# Substitutions in an antibody Fv against a GFA family protein

The target is a GFA family protein from Pseudoroseicyclus tamaricis.

Target sequence: MGEAPALEGRCICGGAGWWLAERPQDATTCNCTFCRRFGVMMAYAEDGPGGTITGETRLYLWGPRAIALHLCPTCGSYLGWTEVARGGPRRFAANLRLALDPDSVADIPVQPFEGLVSFEDLPKRGQCLADLWA

Starting Fv, numbered sequentially along each chain: VH: EVQLVESGGGLVQPGGSLRLSCAASGFTLSEYVIHWVRQAPGKGLEWVASIFLGMSYRSYADSVKGRFTISADTSKNTAYLQMNSLRAEDTAVYYCARFYEDEEYGESKGAFEYWGQGTLVTVSS VL: DIQMTQSPSSLSASVGDRVTITCRASQSVEYGEVAWYQQKPGKAPKLLIYSDDKLQSGVPSRFSGSRSGTDFTLTISSLQPEDFATYYCQQEGDDVTYTFGQGTKVELK

Predicted starting complex, target first:
């Protein structure tokens, strides 16, 4: 990477993290089984140029096996996922709840997503991440 | 007992639409990846689409992207394949199938363990 | 996407013969696994082998699978009368698609 990252994240114990080259324009929340159970707020980027997951993580391939979920083996924090794909650009997702400086992501708008039935964006509710911290 | 029962096949003209159903029993549909696989008469198997509600996942074969939509209704434990802009080459028996899952940890094994008996779609003028 | 090239497209064999069917993937797939299916006329496919070489419950031990790089093999050690059918390989992938080989029809000589 040629520049300092715009955002960094770190798990509770510090053994794993992520970085993003650019500040995301919004954060996805989703009601699918995984996202609901983990309470995730996701930002997406191209794996490599846009950022990646760092440190040692335990991988979990669930469902269609199209993505690998990254969990810290020490503290259990959910870092995000990397796409398991052949050829072309691969995406990764960062869990913004792990942002090293929570104020740096606090005003990012929330984009709700309906992940069980319609698989579509829901209308924005005018919320940002800080509205969901507490 | 795990069962998948397809329905909704029939004769339709080119450019028409048809909706297939896959009624699941013996398991909770939203916990497994559900697939549609088709087989043209006298031909091999072709994967068409997949859905996994557990991770908001849908995927389509290139041959059907933009024309077919896979969906599910958890209250009816049923998956659907909406087929629009049908063409003669869409004529096939359509199977729904379920992925194999590891009983101990729920990891997928990438294989179609259970299949329905299929429903025939004929696209002909 | 990957392509699965299956060979032969058909073969004739006698009861008791050793039968070998191969699939070649066009490229290596991260975490990719191959499955094998048997299909008889008018019936849905039946899973035989998953994860390259694991035998599905209820499938006779004369069926086996193996991998060498991007080459995958299904072997029937001693063909039985009920084994005359069409066989398909399938690569599950780390992409958004799943690909079947074109099939191998095993016929009685």
């Amino acid at each position: 990477m040629g520049e300092a990252p715009a955002l960094e994240g770190r798990c509770i114990c510090g053994g794993a993290g992520w970085w993003l080259a650019e500040r995301p324009q919004d954060a996805t929340t989703c009601n699918c089984t995984f996202c609901r159970r983990f309470g995730v707020m996701m930002a997406y980027a191209e794996d490599g140029p846009g950022g990646t997951i760092t440190g040692e993580t335990r991988l979990y391939l669930w469902g269609p096996r199209a993505i690998a979920l990254h969990l810290c083996p020490t503290c259990g924090s959910y870092l995000g996922w990397t796409e398991v794909a052949r050829g072309g650009p691969r995406r990764f997702a960062a869990n913004l709840r792990l942002a090293l400086d929570p104020d740096s992501v606090a005003d990012i708008p929330v984009q709700p997503f309906e992940g069980l039935v319609s698989f579509e964006d829901l209308p924005k509710r005018g919320q940002c991440l800080a509205d969901l911290w507490a | 007992e795990v069962q998948l029962v397809e329905s909704g096949g029939g004769l339709v003209q080119p450019g028409g639409s048809l909706r297939l159903s896959c009624a699941a029993s013996g398991f909770t549909l939203s916990e497994y990846v559900i697939h549609w696989v088709r087989q043209a008469p006298g031909k091999g198997l072709e994967w068409v689409a997949s859905i996994f509600l557990g991770m908001s996942y849908r995927s389509y074969a290139d041959s059907v992207k933009g024309r077919f939509t896979i969906s599910a209704d958890t209250s009816k434990n049923t998956a659907y394949l909406q087929m629009n802009s049908l063409r003669a080459e869409d004529t096939a028996v359509y199977y729904c199938a379920r992925f194999y899952e590891d009983e101990e940890y729920g990891e997928s094994k990438g294989a179609f363990e259970y299949w329905g008996q299929g429903t025939l779609v004929t696209v002909s003028s | 996407d990957i392509q699965m090239t299956q060979s032969p497209s058909s073969l004739s064999a006698s009861v008791g013969d050793r039968v070998t069917i191969t699939c070649r993937a066009s490229q290596s797939v991260e975490y990719g696994e191959v499955a094998w299916y048997q299909q008889k006329p008018g019936k849905a496919p039946k899973l035989l082998i998953y994860s390259d070489d694991k035998l599905q419950s209820g499938v006779p031990s004369r069926f086996s699978g193996s991998r060498s790089g991007t080459d995958f093999t299904l072997t029937i050690s001693s063909l039985q009368p009920e084994d005359f059918a069409t066989y398909y390989c399938q690569q599950e992938g780390d992409d958004v698609t799943y690909t079947f080989g074109q099939g191998t029809k095993v016929e009685l000589k």

All structures and binding effects here come from computation, not measurement.

## Round 1: heavy-chain L to I at position 53 and Y to R at position 57

This variant shows poorer predicted binding than the starting design, which remains the template. Heavy-chain L53 originally rests against target L116 and F119, and Y57 against target P64 and A66. The variant cannot be placed reliably, so disruption of these nonpolar contacts is only an inference.

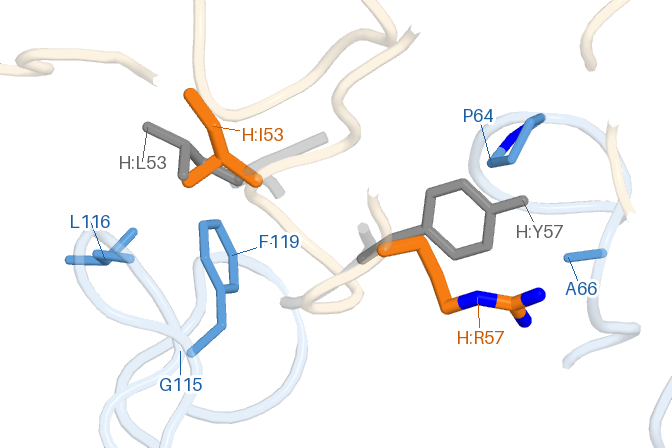
Heavy-chain L53 to I and Y57 to R near target P64, A66, L116 and F119, with old side chains gray, new ones orange and target residues blue. The close-ups each come from a single predicted structure, whose polar contacts are dashed; some don't hold up in repeat predictions, and the text doesn't count them.

## Round 2: heavy-chain F to D at position 99, light-chain E to A at position 92

Within the binder, this change decreases predicted affinity. In the template, heavy-chain F99 touches target P64, and light-chain E92 forms a salt bridge with target R65. No dependable pose emerges, but losing either the ring or the charge pair could be costly.

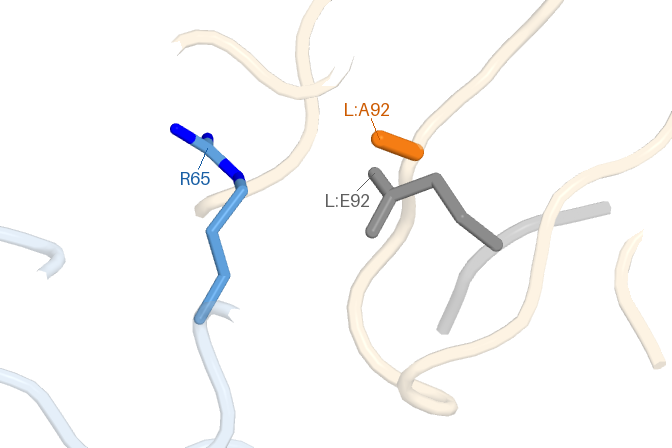
Light-chain E92 to A beside target R65.

## Round 3: heavy-chain I to L at position 51 and K to Q at position 109, light-chain V to G at position 96

Following these substitutions, the target is expected to be bound far better, and the variant becomes the template. Heavy-chain L51 keeps the contact with target F119, and Q109, like the lysine, only grazes target R65. Light-chain G96 brushes target A66, where valine had no steady partner, while light-chain E30 loses its salt bridge to target R90. These contacts do not explain so large a gain.

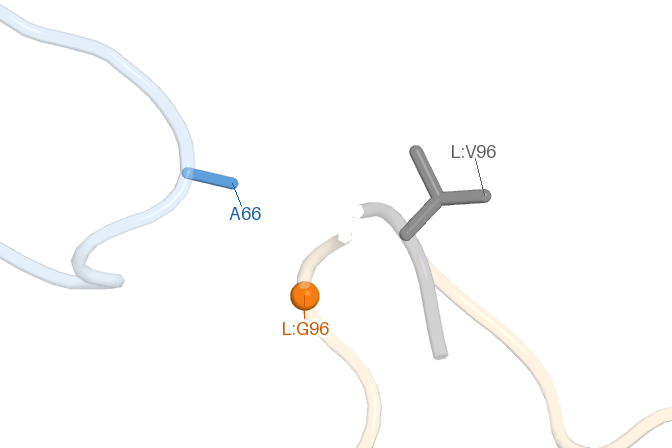
Light-chain V96 to G beside target A66.

## Round 4: heavy-chain L to F at position 51 and L to Q at position 53

Predicted affinity, with the template as reference, decreases sharply. Both leucines lie against target F119, and heavy-chain L53 also meets target L116. The variant has no trustworthy pose; this hydrophobic patch may tolerate extra bulk or a polar amide poorly.

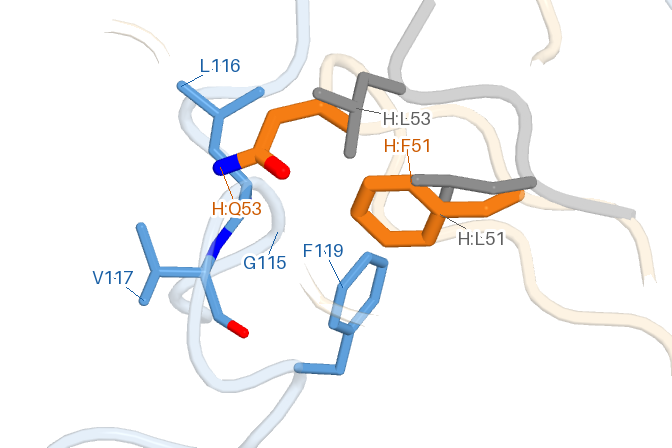
Heavy-chain L51 to F and L53 to Q, overlaid on the earlier pose, near target L116 and F119.

## Round 5: heavy-chain L to F at position 53 and E to L at position 107

Following this pair, the modelled complex is far less stable. The substitutions replace the leucine against target L116 and F119 and the glutamate against target Y60, and the new contacts are uncertain. Shape may matter as well as hydrophobicity at heavy-chain position 53, though it has never changed alone.

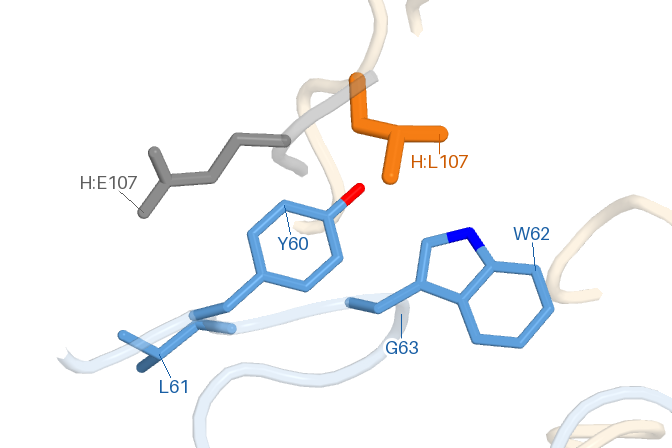
Heavy-chain E107 to L, overlaid on the earlier pose, near target Y60, L61 and W62.

## Round 6: heavy-chain G to E at position 54 and S to Q at position 56

This variant shows much poorer computed binding. Heavy-chain G54 makes backbone-to-backbone hydrogen bonds with target T33 and F34; E54 instead bonds to T33 and leans on target W62. Heavy-chain S56 bonds to the target G115 backbone and touches C32 and F119, whereas Q56 keeps only F119.

Heavy-chain E31, L53 and M55 also lose target R37, L116 and L69, respectively. The longer side chains probably unseat a closely fitted CDR-H2.

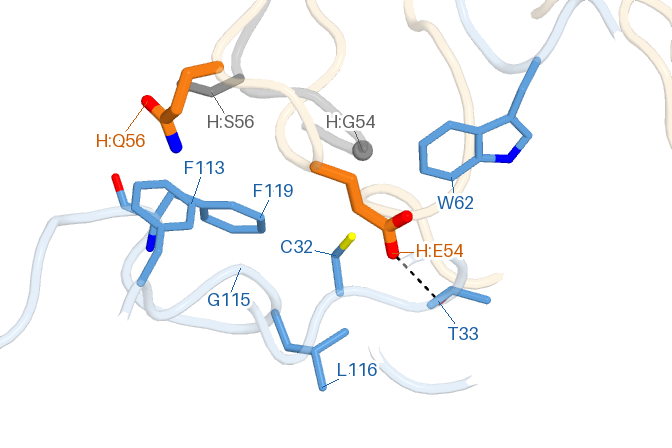
Heavy-chain G54 to E and S56 to Q near target T33, W62, G115 and F119, with the old binder overlaid on the new pose.

## Round 7: heavy-chain S to D at position 30 and R to E at position 58

Within the binder, this change greatly decreases predicted affinity. In the template, heavy-chain S30 skims target T33, and R58 lies against target F119. The variant's placement is unresolved, but a carboxylate plausibly suits an aromatic neighbor less than arginine does.

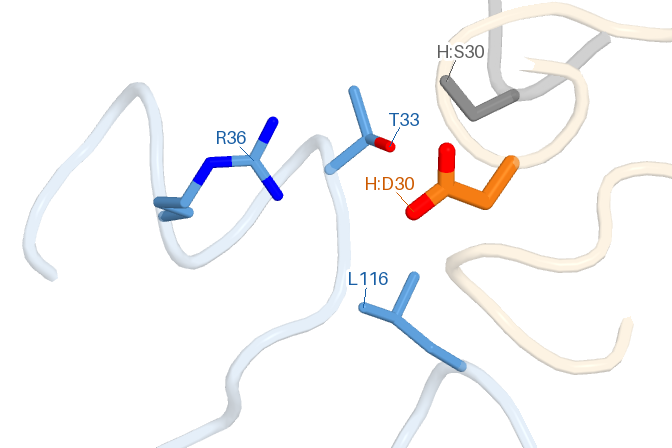
Heavy-chain S30 to D near target T33, R36 and L116.

## Round 8: light-chain E to K at position 92 and G to S at position 96

Following these substitutions, the target is expected to be bound far worse than by the template. There, light-chain E92 rests on target R65 and bonds to its backbone, while G96 grazes target A66. Without a reliable new pose, repulsion between lysine and R65 remains a conjecture.

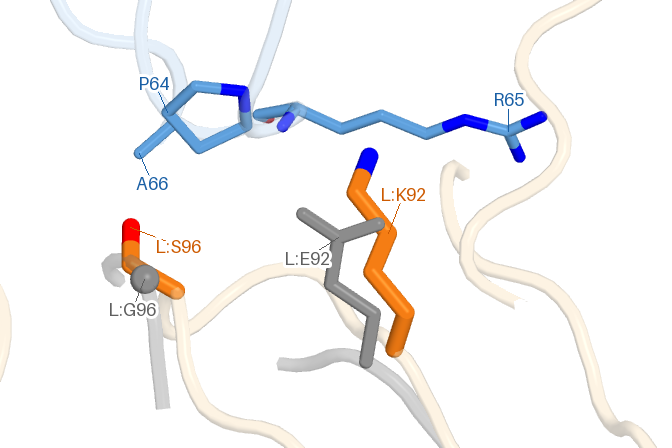
Light-chain E92 to K and G96 to S, overlaid on the earlier pose, near target P64, R65 and A66.

## Round 9: heavy-chain E to L at position 31, light-chain D to G at position 95

Computed affinity falls steeply relative to the template. Heavy-chain E31 forms a salt bridge with target R37, whereas L31 only brushes target T33, R37 and W62. Light-chain position 95 makes glancing contacts both before and after. Heavy-chain Y105 and S108 also lose hydrogen bonds to target Y60 and G63, so the cost may be spread over several polar contacts.

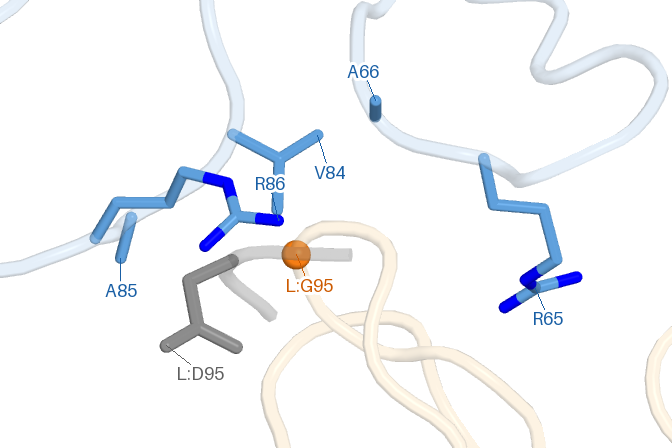
Light-chain D95 to G near target R65, A66, V84, A85 and R86.

## Round 10: heavy-chain Y to W at position 57 and S to Q at position 108

Following this pair, the modelled complex is more stable, and the variant becomes the template. Heavy-chain W57 covers target P64, A66 and I67, as tyrosine did, perhaps more fully with its larger ring system. Heavy-chain Q108 gives up serine's hydrogen bond to target G63 and only skims target L61 through G63 and R65. Heavy-chain L53 gains a backbone bond with target T33, while Y105 loses its bond to target Y60. Neither substitution can be credited alone.

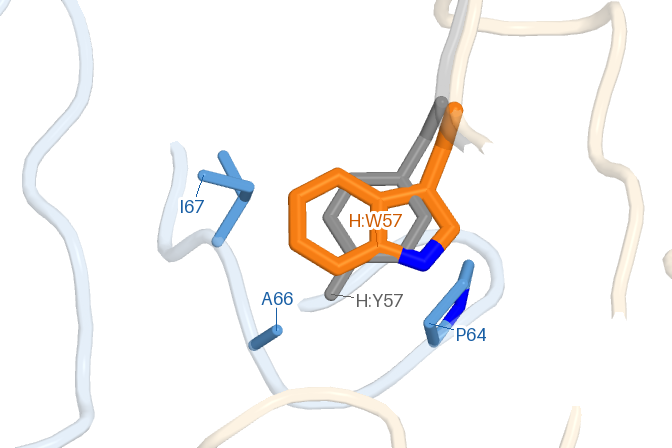
Heavy-chain Y57 to W beside target P64, A66 and I67.

## Round 11: heavy-chain Q to E at position 109, light-chain E to D at position 33 and E to V at position 92

This variant shows far poorer predicted binding. All three template residues engage target R65: heavy-chain Q109 by a hydrogen bond, light-chain E33 by a salt bridge, and light-chain E92 by packing and a bond to its backbone. No clear pose results, possibly because this network is disturbed.

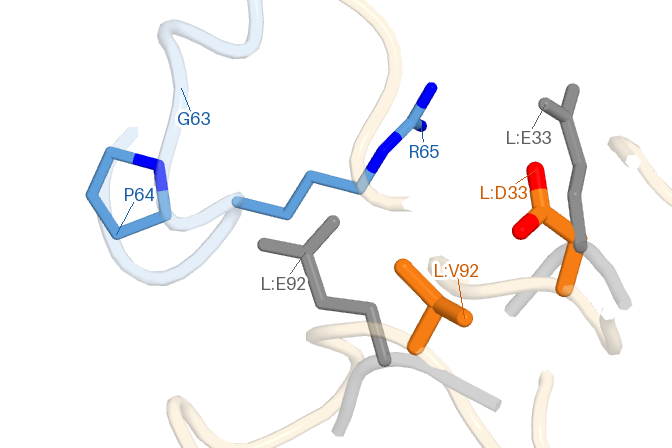
Light-chain E33 to D and E92 to V near target G63, P64 and R65.

## Round 12: heavy-chain V to R at position 33 and M to R at position 55, light-chain D to I at position 94

Within the binder, these changes strongly decrease computed affinity. In the template, heavy-chain V33 meets target G63 and P64, and M55 nestles among target W62, I67 and L69. Light-chain D94 touches target V84 and A85, pairing backbones with A85. The new arrangement is uncertain, but arginines seem ill suited to these nonpolar sites.

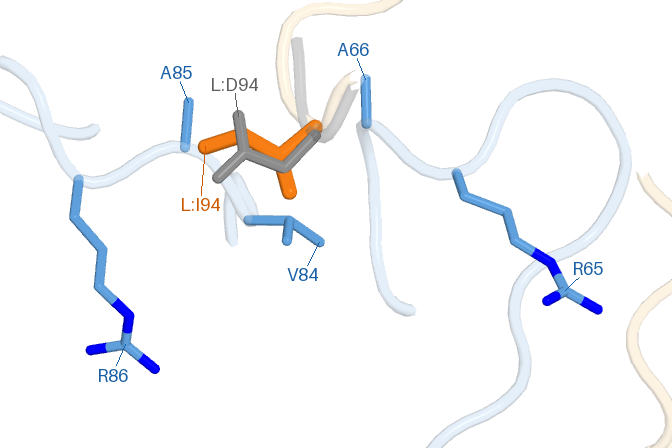
Light-chain D94 to I, overlaid on the earlier pose, near target V84, A85 and R86.

## Round 13: heavy-chain W to Q at position 57, light-chain D to E at position 94

Following these substitutions, the target is expected to be bound worse than by the template. Heavy-chain Q57 only grazes the patch tryptophan covered, and light-chain E94 trades target V84 and A85 for R86. Light-chain E92 loses target R65. These losses apparently outweigh new contacts from heavy-chain M55 and F99 to target F34 and P64.

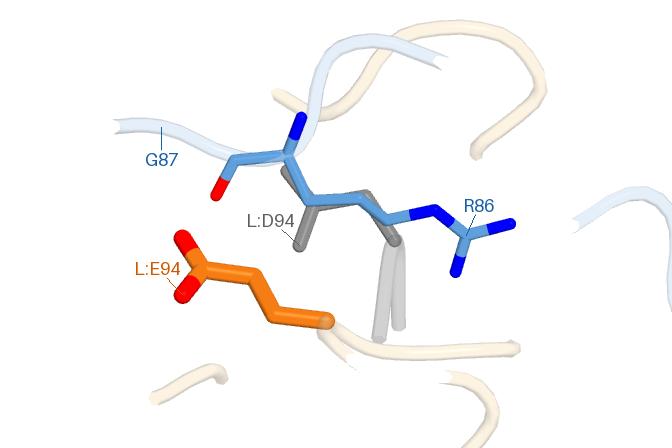
Light-chain D94 to E near target R86 and G87, with the old binder overlaid on the new pose.

## Round 14: heavy-chain S to T at position 30 and E to Y at position 101

Predicted affinity, with the template as reference, increases, and both substitutions are kept. Heavy-chain T30 retains serine's backbone hydrogen bond to target T33, and position 101 has no lasting contact before or after. Heavy-chain Q108 gains bonds to the target W62 backbone, while V33 and F99 lose target G63. The substituted residues' contacts do not explain the gain, which may reflect a shift in CDR-H3.

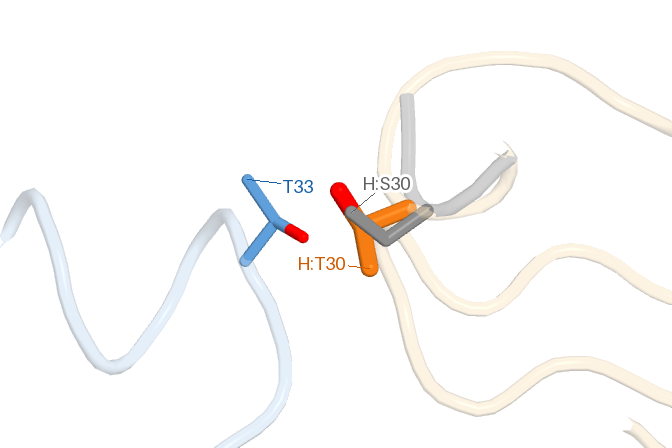
Heavy-chain S30 to T beside target T33.

## The final design and what the predictions favor

The best design combines rounds 3, 10 and 14, and is predicted to bind far better than the start, with a confidently modelled interface.

Final Fv: VH: EVQLVESGGGLVQPGGSLRLSCAASGFTLTEYVIHWVRQAPGKGLEWVASLFLGMSWRSYADSVKGRFTISADTSKNTAYLQMNSLRAEDTAVYYCARFYYDEEYGEQQGAFEYWGQGTLVTVSS VL: DIQMTQSPSSLSASVGDRVTITCRASQSVEYGEVAWYQQKPGKAPKLLIYSDDKLQSGVPSRFSGSRSGTDFTLTISSLQPEDFATYYCQQEGDDGTYTFGQGTKVELK

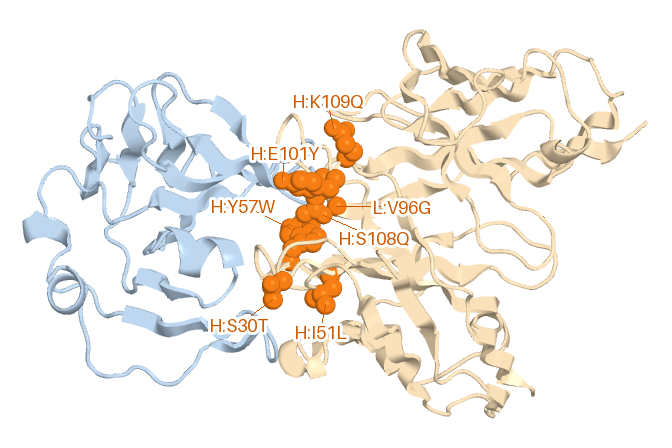
The final complex, with the target pale blue, the binder pale orange and side chains that differ from the start as orange spheres.

Because substitutions always come in groups, preferences at single positions are inferred. On the heavy chain, the predictions favor a snug, largely hydrophobic CDR-H2: L51 and R58 against target F119, L53 against target L116, M55 among target W62, I67 and L69, and aromatics at 52 and 57 around target P64. Small residues at heavy-chain 54 and 56 allow hydrogen bonds to the target backbone.

Around this core, they favor polar partners: heavy-chain E31 for target R37, heavy-chain Q108 for the target W62 backbone, light-chain E92 and heavy-chain Q109 for target R65, and light-chain D94 beside target A85. They argue against enlarging the small CDR-H2 residues, putting charges or amides on the hydrophobic patches, and removing the acidic partners of the target's arginines.